Redesigning a minibinder against a Vibrionaceae transcriptional regulator

The target is a helix-turn-helix transcriptional regulator from Vibrionaceae.

Target sequence: MIGSTFTSETTQQSAQLITERFVRENERRLLTSISRSQAWQLEQKGLFPKRIKLGNRSVCWKLSELMAWVNAQERA

Starting binder sequence: MPEEELSPEAREILHALREQNRDLDRAKREYRRAVAEGDEEEAAFLRSKIRILQSVQRMLEEMLREEIERQEAAAQ

Predicted structure:
């Protein structure tokens, strides 16, 4: 049964494809359903993903962190 | 306790909570409309949004309670 060894090795790679990107405030609001003020209040208590500064007052978030947060709230 | 007697921190949380309550009420009305119109995709989206907003409401309520308790303890 030589083929079974090769098959299990090759099938694991395709399950790990993840598209990470940065998300700005307008899309962050759509994804998370909360306002800028609500997100800021939660962030101060460590209850929302931290923003990443983009130089001159622009901010963003990592998509993976926003989605993890969303999934945690939907479970409740 | 009247709003004017709240610490600046508690007042900011209260303002975020008031905004949250308005957002939740709007989402519930939109959900009922989507169900009545048979818009199943919109209804599912709004159900998820309502769950998120309810979770955030609980977090903000707890944060407000904790901040008021801190203020009262400091006044002893």
């Amino acid at each position: 049964m030589i083929g079974s060894t090769f098959t299990s090795e090759t099938t694991q790679q395709s399950a790990q494809l993840i598209t990470e990107r940065f998300v700005r405030e307008n899309e962050r609001r759509l994804l998370t359903s909360i306002s800028r003020s609500q997100a800021w209040q939660l962030e101060q208590k460590g209850l929302f993903p931290k923003r990443i500064k983009l130089g001159n007052r622009s901010v963003c978030w990592k998509l993976s962190e926003l989605m993890a947060w969303v999934n945690a709230q939907e479970r409740a | 306790m009247p709003e004017e007697e709240l610490s600046p921190e508690a007042r900011e949380i209260l303002h975020a909570l008031r905004e949250q309550n308005r957002d939740l009420d709007r989402a519930k009305r939109e959900y009922r409309r989507a169900v009545a119109e048979g818009d199943e995709e919109e209804a599912a989206f709004l159900r998820s949004k309502i769950r998120i907003l309810q979770s955030v409401q609980r977090m903000l309520e707890e944060m407000l309670r904790e901040e008021i308790e801190r203020q009262e303890a400091a006044a002893q």

None of these binders has been made or tested, so all structures and outcomes are computed predictions.

1. Binder I52, in helix 2, rests against target W69, Q73 and E74. Is I52→Y predicted to bind at least as well as the parent sequence, the best design so far? Result: No, it falls far short. The variant cannot be placed reliably on the target, perhaps because tyrosine's ring is too bulky beside W69.

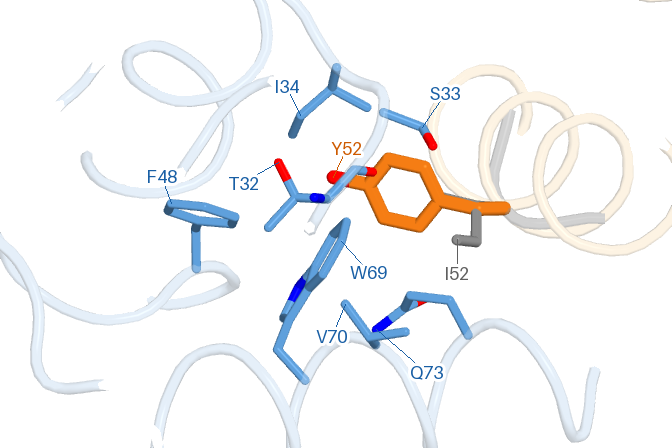
I52→Y overlaid on the parent's pose near target W69 and Q73, with the old side chain gray, the new one orange and target residues blue. Each close-up shows one of several predicted models, with close polar atoms joined by dashes; the text counts only contacts that most of the models share.

2. Binder E12 grazes target Q41, while binder S55 hydrogen-bonds to target Q73. How should E12→D with S55→T rank against the parent sequence in predicted binding? Result: About level, so the parent stays. D12 remains peripheral, and T55 bonds to the Q73 backbone. Keeping a hydroxyl may help, although binder I52 loses target Q73 and binder M59 loses target L47.

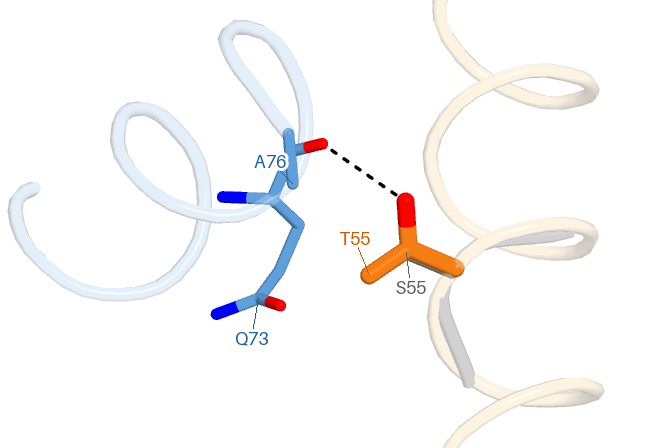
S55→T beside target Q73 and A76.

3. Binder E42, in helix 2, has no lasting contact with the target. Would E42→R make a stronger or weaker predicted binder? Result: Much stronger, and it becomes the parent sequence. R42 makes no lasting contact either, and binder Q20 loses its hydrogen bond to target Q38, so contacts do not explain the gain. Arginine might ease repulsion within an acidic stretch of the binder.

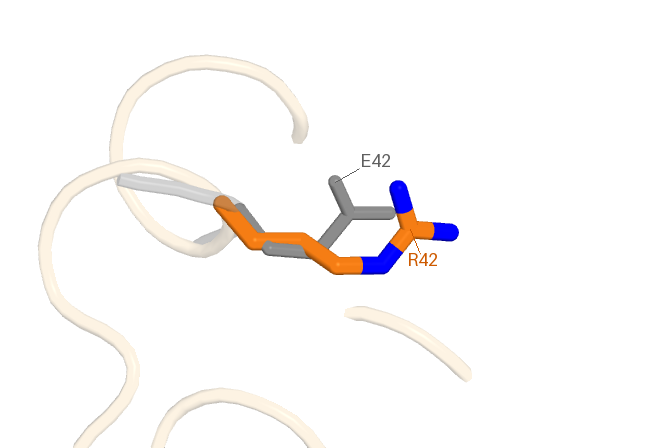
E42→R, with no target residue near enough to draw.

4. Binder R58, in helix 2, only brushes target A76. Would R58→K be expected to mature affinity? Result: No, predicted affinity stays flat, and the parent stays. Lysine keeps the positive charge but loses the faint contact, which probably contributes little.

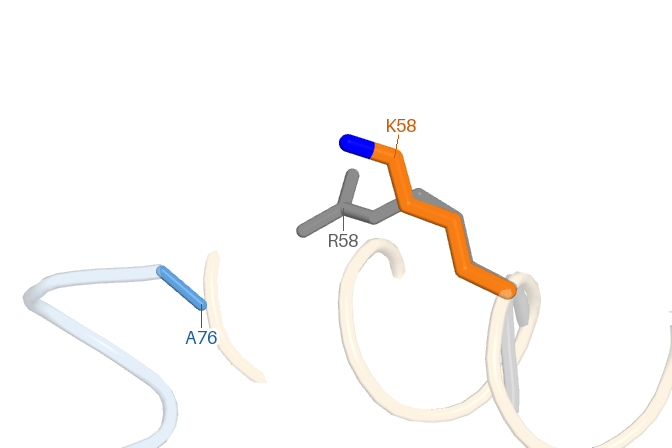
R58→K near target A76.

5. Binder D23, in helix 1, hydrogen-bonds to target Q38, and binder I52 lies against target W69, Q73 and E74. Does D23→E with I52→V at least match the parent sequence in prediction? Result: No, it falls well below. E23 loses Q38 and only skims target R29, while V52 keeps W69 and Q73. Binder Q20 and the backbone of binder A16 gain bonds to Q38, apparently without compensating. This variant alone cannot separate the two replacements.

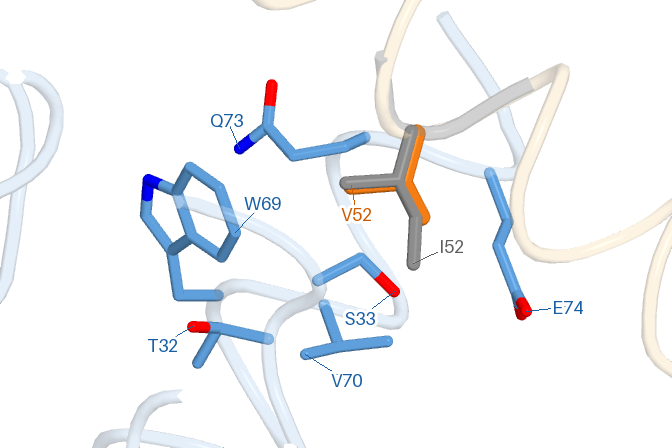
I52→V near target W69, Q73 and E74.

6. Binder V56, in helix 2, nestles among target I34, L42 and W69. Where should V56→D rank in predicted binding? Result: Far below the parent sequence. No dependable binding arrangement emerges. Burying a carboxylate among these hydrophobic side chains would probably strip it of water without offering a charged partner.

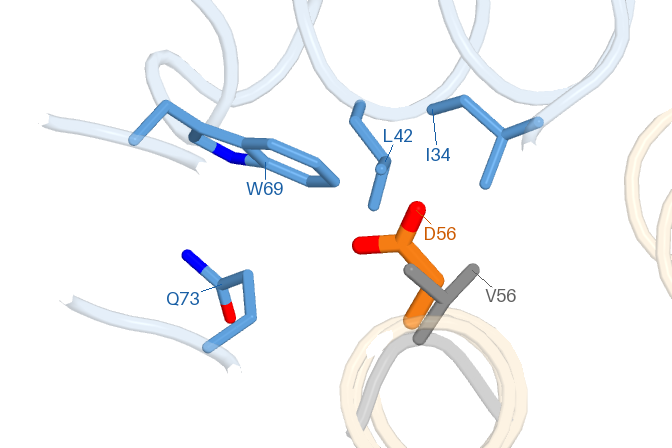
V56→D overlaid on the parent's pose among target I34, L42 and W69.

7. Binder I52 meets target W69, Q73 and E74, while binder L60 lightly touches target Q38, Q41 and L42. Would I52→R with L60→H strengthen or weaken predicted binding? Result: Weaken it greatly. The complex becomes too uncertain to describe. Both replacements put polar groups where hydrocarbon sat, and either could be responsible.

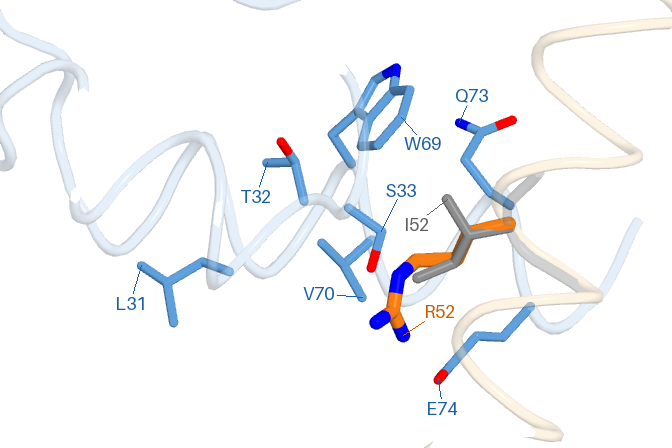
I52→R overlaid on the parent's pose near target W69, Q73 and E74.

8. In helix 2, binder S48 hydrogen-bonds to target E74, and binder M63 leans on target Q41 and K45. Would S48→E with M63→Q count as affinity-maturing in the model? Result: No, it sharply erodes predicted affinity. No trustworthy placement is found. E48 could repel E74, and Q63 offers less hydrophobic surface, but neither is examined alone.

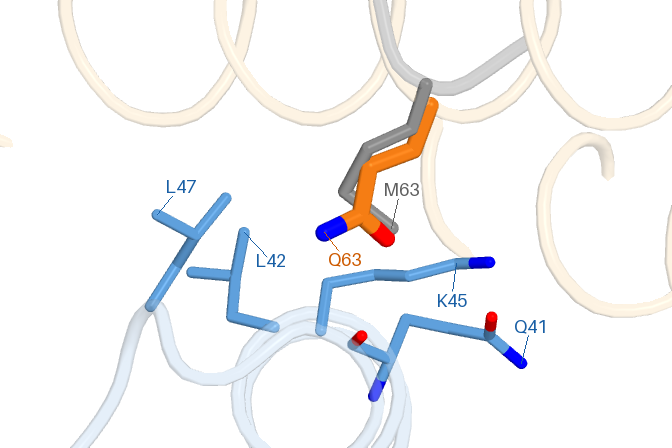
M63→Q near target Q41 and K45.

9. Binder D23 accepts a hydrogen bond from target Q38. Is D23→N predicted to hold its own against the parent sequence? Result: No, it falls far short. The model cannot settle on a bound arrangement. Asparagine is nearly the same size as aspartate, suggesting that the negative charge or the precise bonding pattern matters.

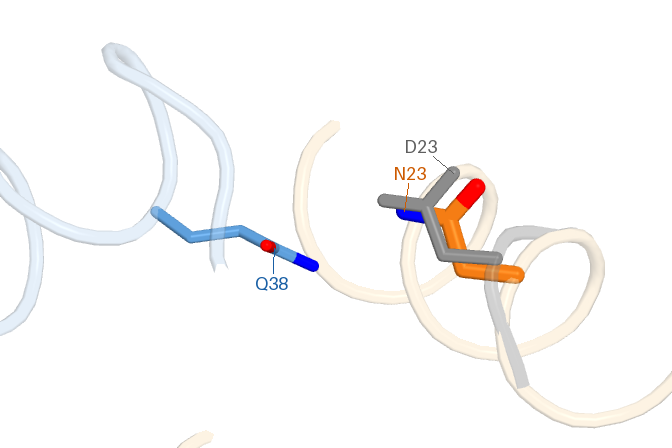
D23→N beside target Q38.

10. Binder I52 contacts target W69, Q73 and E74 from within helix 2. How should I52→P rank in predicted binding? Result: Far below the parent sequence. Its position on the target is unresolved. Proline lacks the backbone NH that a helix needs, so it probably distorts helix 2 as well as changing the packing.

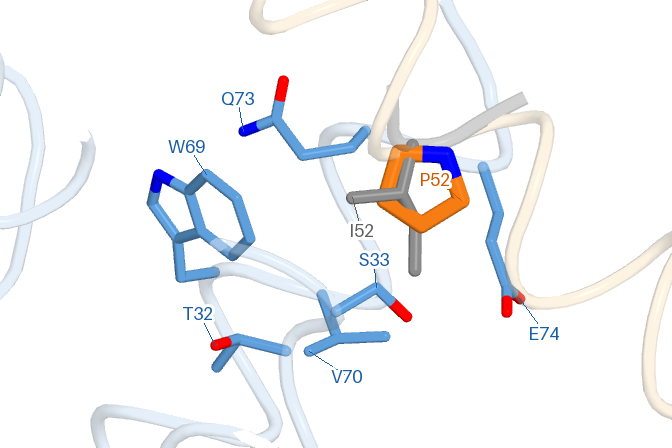
I52→P near target W69, Q73 and E74.

11. Binder L53, in helix 2, grazes target S33 and I34, while binder M63 rests on target Q41 and K45. Would L53→H with M63→V give a stronger or weaker predicted binder? Result: Stronger, and both are carried forward. H53 hydrogen-bonds to the S33 backbone and sits against I34, while V63 keeps K45. Binder L60 now packs against target L42 and binder E67 forms a salt bridge with K45, though binder I52 loses target Q73 and E74. Histidine may suit the loop's exposed polar groups, and the smaller valine may make room near K45, but the credit cannot be divided.

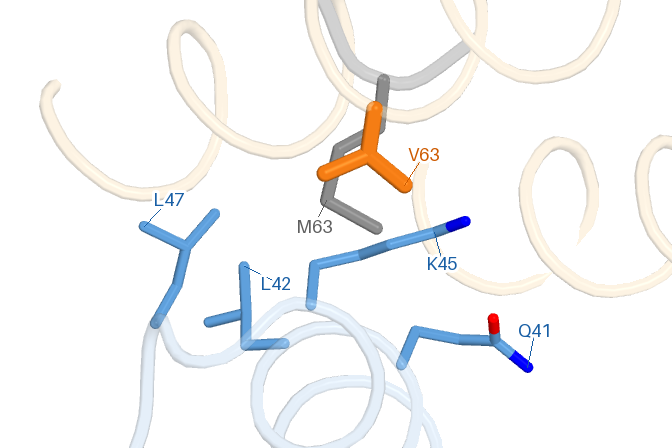
M63→V near target Q41, L42 and K45.

12. Binder I52 now touches target S33 and W69, and binder V63 touches target K45. Would I52→Y with V63→E be expected to mature affinity? Result: No, predicted affinity drops steeply. No reliable complex emerges. Tyrosine alone had this effect in variant 1, so it may be enough here, leaving the effect of glutamate near K45 unknown.

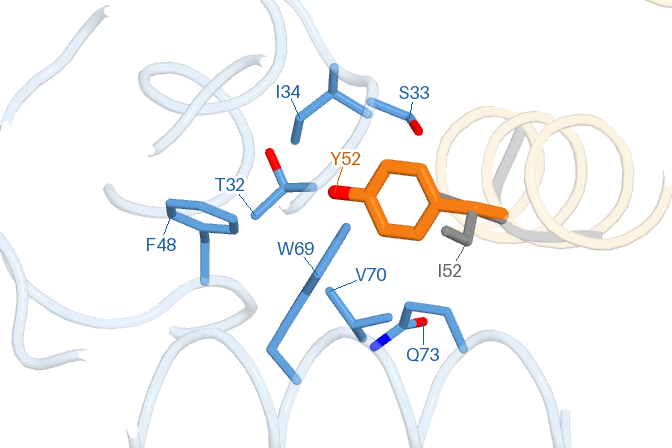
I52→Y overlaid on the parent's pose near target S33 and W69.

13. Binder E19, in helix 1, hydrogen-bonds to target S35. Is E19→M predicted to be at least as good as the parent sequence? Result: No, it is much worse. The variant finds no convincing placement. Methionine is similar in length but lacks the carboxylate, which probably anchors helix 1 to the serine hydroxyl.

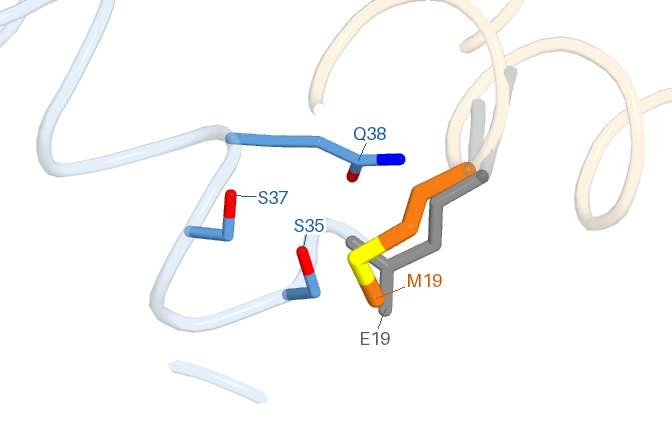
E19→M near target S35, S37 and Q38.

14. Binder D23 still bonds to target Q38. Where should D23→H rank in predicted binding? Result: Far below the parent sequence. The bound arrangement is again uncertain. Together with the asparagine variant, this suggests that a side chain's ability to hydrogen-bond is not enough, and that the site prefers aspartate's compact carboxylate.

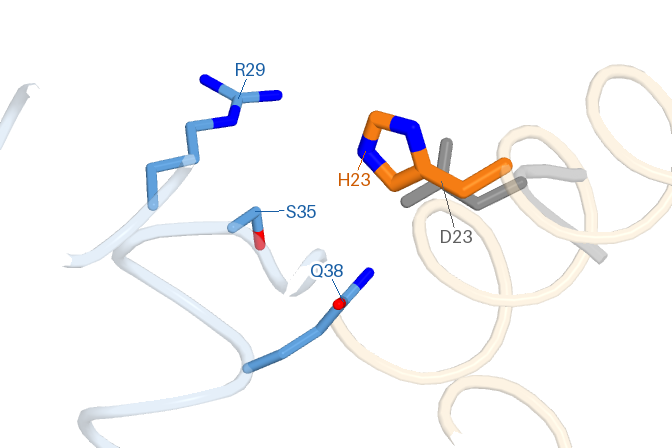
D23→H overlaid on the parent's pose near target R29, S35 and Q38.

15. Binder Q20, in helix 1, lies against target Q38. Would Q20→N make predicted binding stronger or weaker? Result: Stronger, and it becomes the parent sequence. N20 keeps the Q38 contact, while binder H53 moves against target S33 and bonds to its side chain instead of its backbone. The shorter amide may let the helices seat better, though the local contacts do not show why.

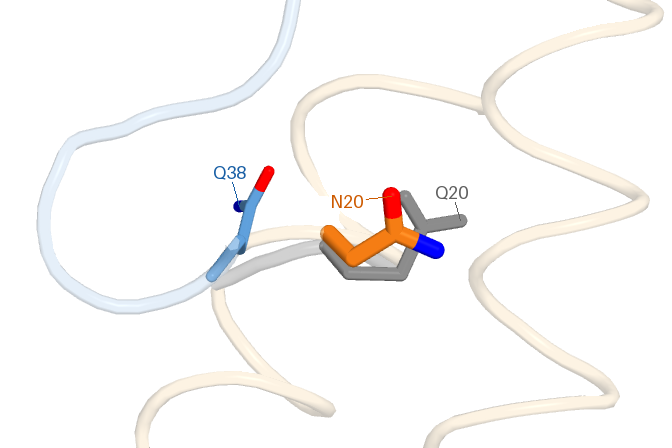
Q20→N beside target Q38.

16. Binder I52 now rests mainly on target W69. Would I52→V be expected to mature affinity? Result: No, predicted affinity is essentially unchanged, and the parent stays. Valine keeps W69, so a compact, branched hydrocarbon seems sufficient. This points to D23→E as the likelier cause of the loss in variant 5, although the parent differs.

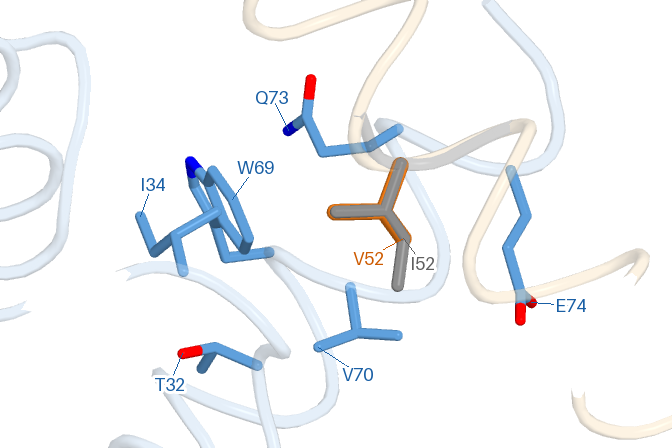
I52→V near target I34 and W69.

17. Binder K49, in helix 2, lies against target S33. Is K49→R predicted to bind at least as well as the parent sequence? Result: Yes, it roughly matches it, but is not carried forward. R49 keeps S33 and adds hydrogen bonds to the backbone of target L30 and L31. These may do little more than replace bonds to water.

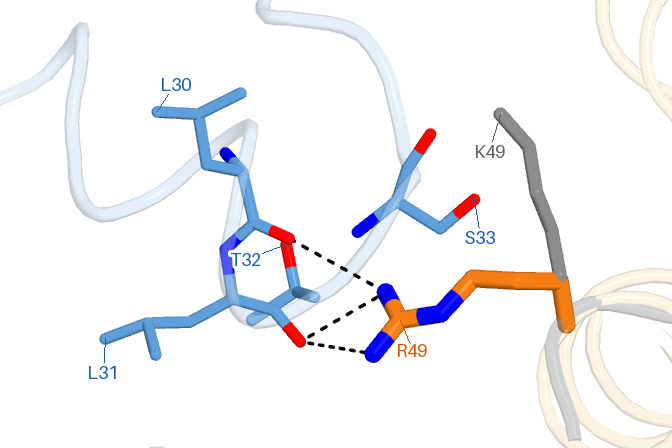
K49→R near target L30, L31 and S33.

18. Binder A16, in helix 1, touches target Q38. How should A16→T rank in predicted binding? Result: Level with the parent sequence, which stays. T16 also reaches target Q41, while binder H53 loosens its contact with target S33 and returns to bonding with its backbone. Small gains and losses may cancel.

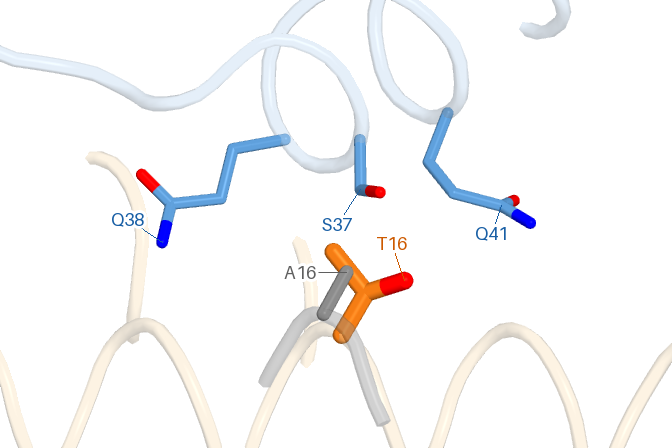
A16→T near target S37, Q38 and Q41.

The best design carries E42→R, L53→H, M63→V and Q20→N, and is predicted to bind far better than the starting binder, with a confidently modelled interface.

Final binder sequence: MPEEELSPEAREILHALRENNRDLDRAKREYRRAVAEGDEERAAFLRSKIRIHQSVQRMLEEVLREEIERQEAAAQ

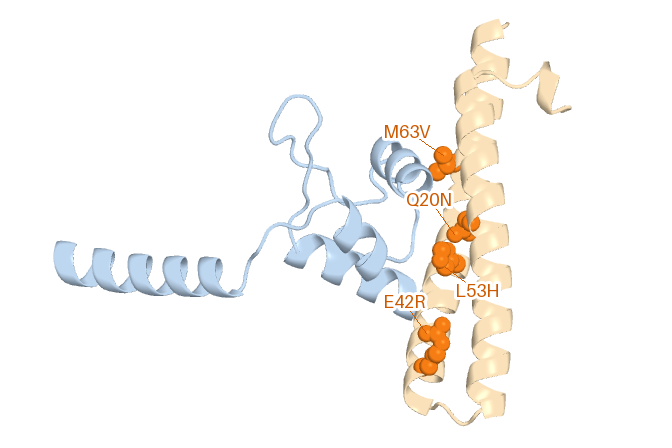
The final complex, with the target pale blue, the binder pale orange and side chains that differ from the start shown as orange spheres.

For this target, the predictions favor a hydrophobic stripe along binder helix 2, where I52, V56, M59 and L60 cover target W69, L42 and L47. Binder position 52 accepts isoleucine or valine, but not tyrosine or proline, and aspartate should be avoided at 56. On helix 1, they favor keeping the carboxylates of binder E19 and D23 facing target S35 and Q38, with asparagine at binder position 20. Even conservative changes to D23 look risky.

Around this core, the favored design pairs binder H53 at the target's S33–I34 loop with binder V63 and E67 at target K45, and keeps the hydroxyls of binder S48 and S55 facing target E74 and Q73. Binder positions 16, 49 and 58 tolerate the modest replacements tried. The predictions also strongly favor arginine over glutamate at binder position 42, even though it lies outside the interface.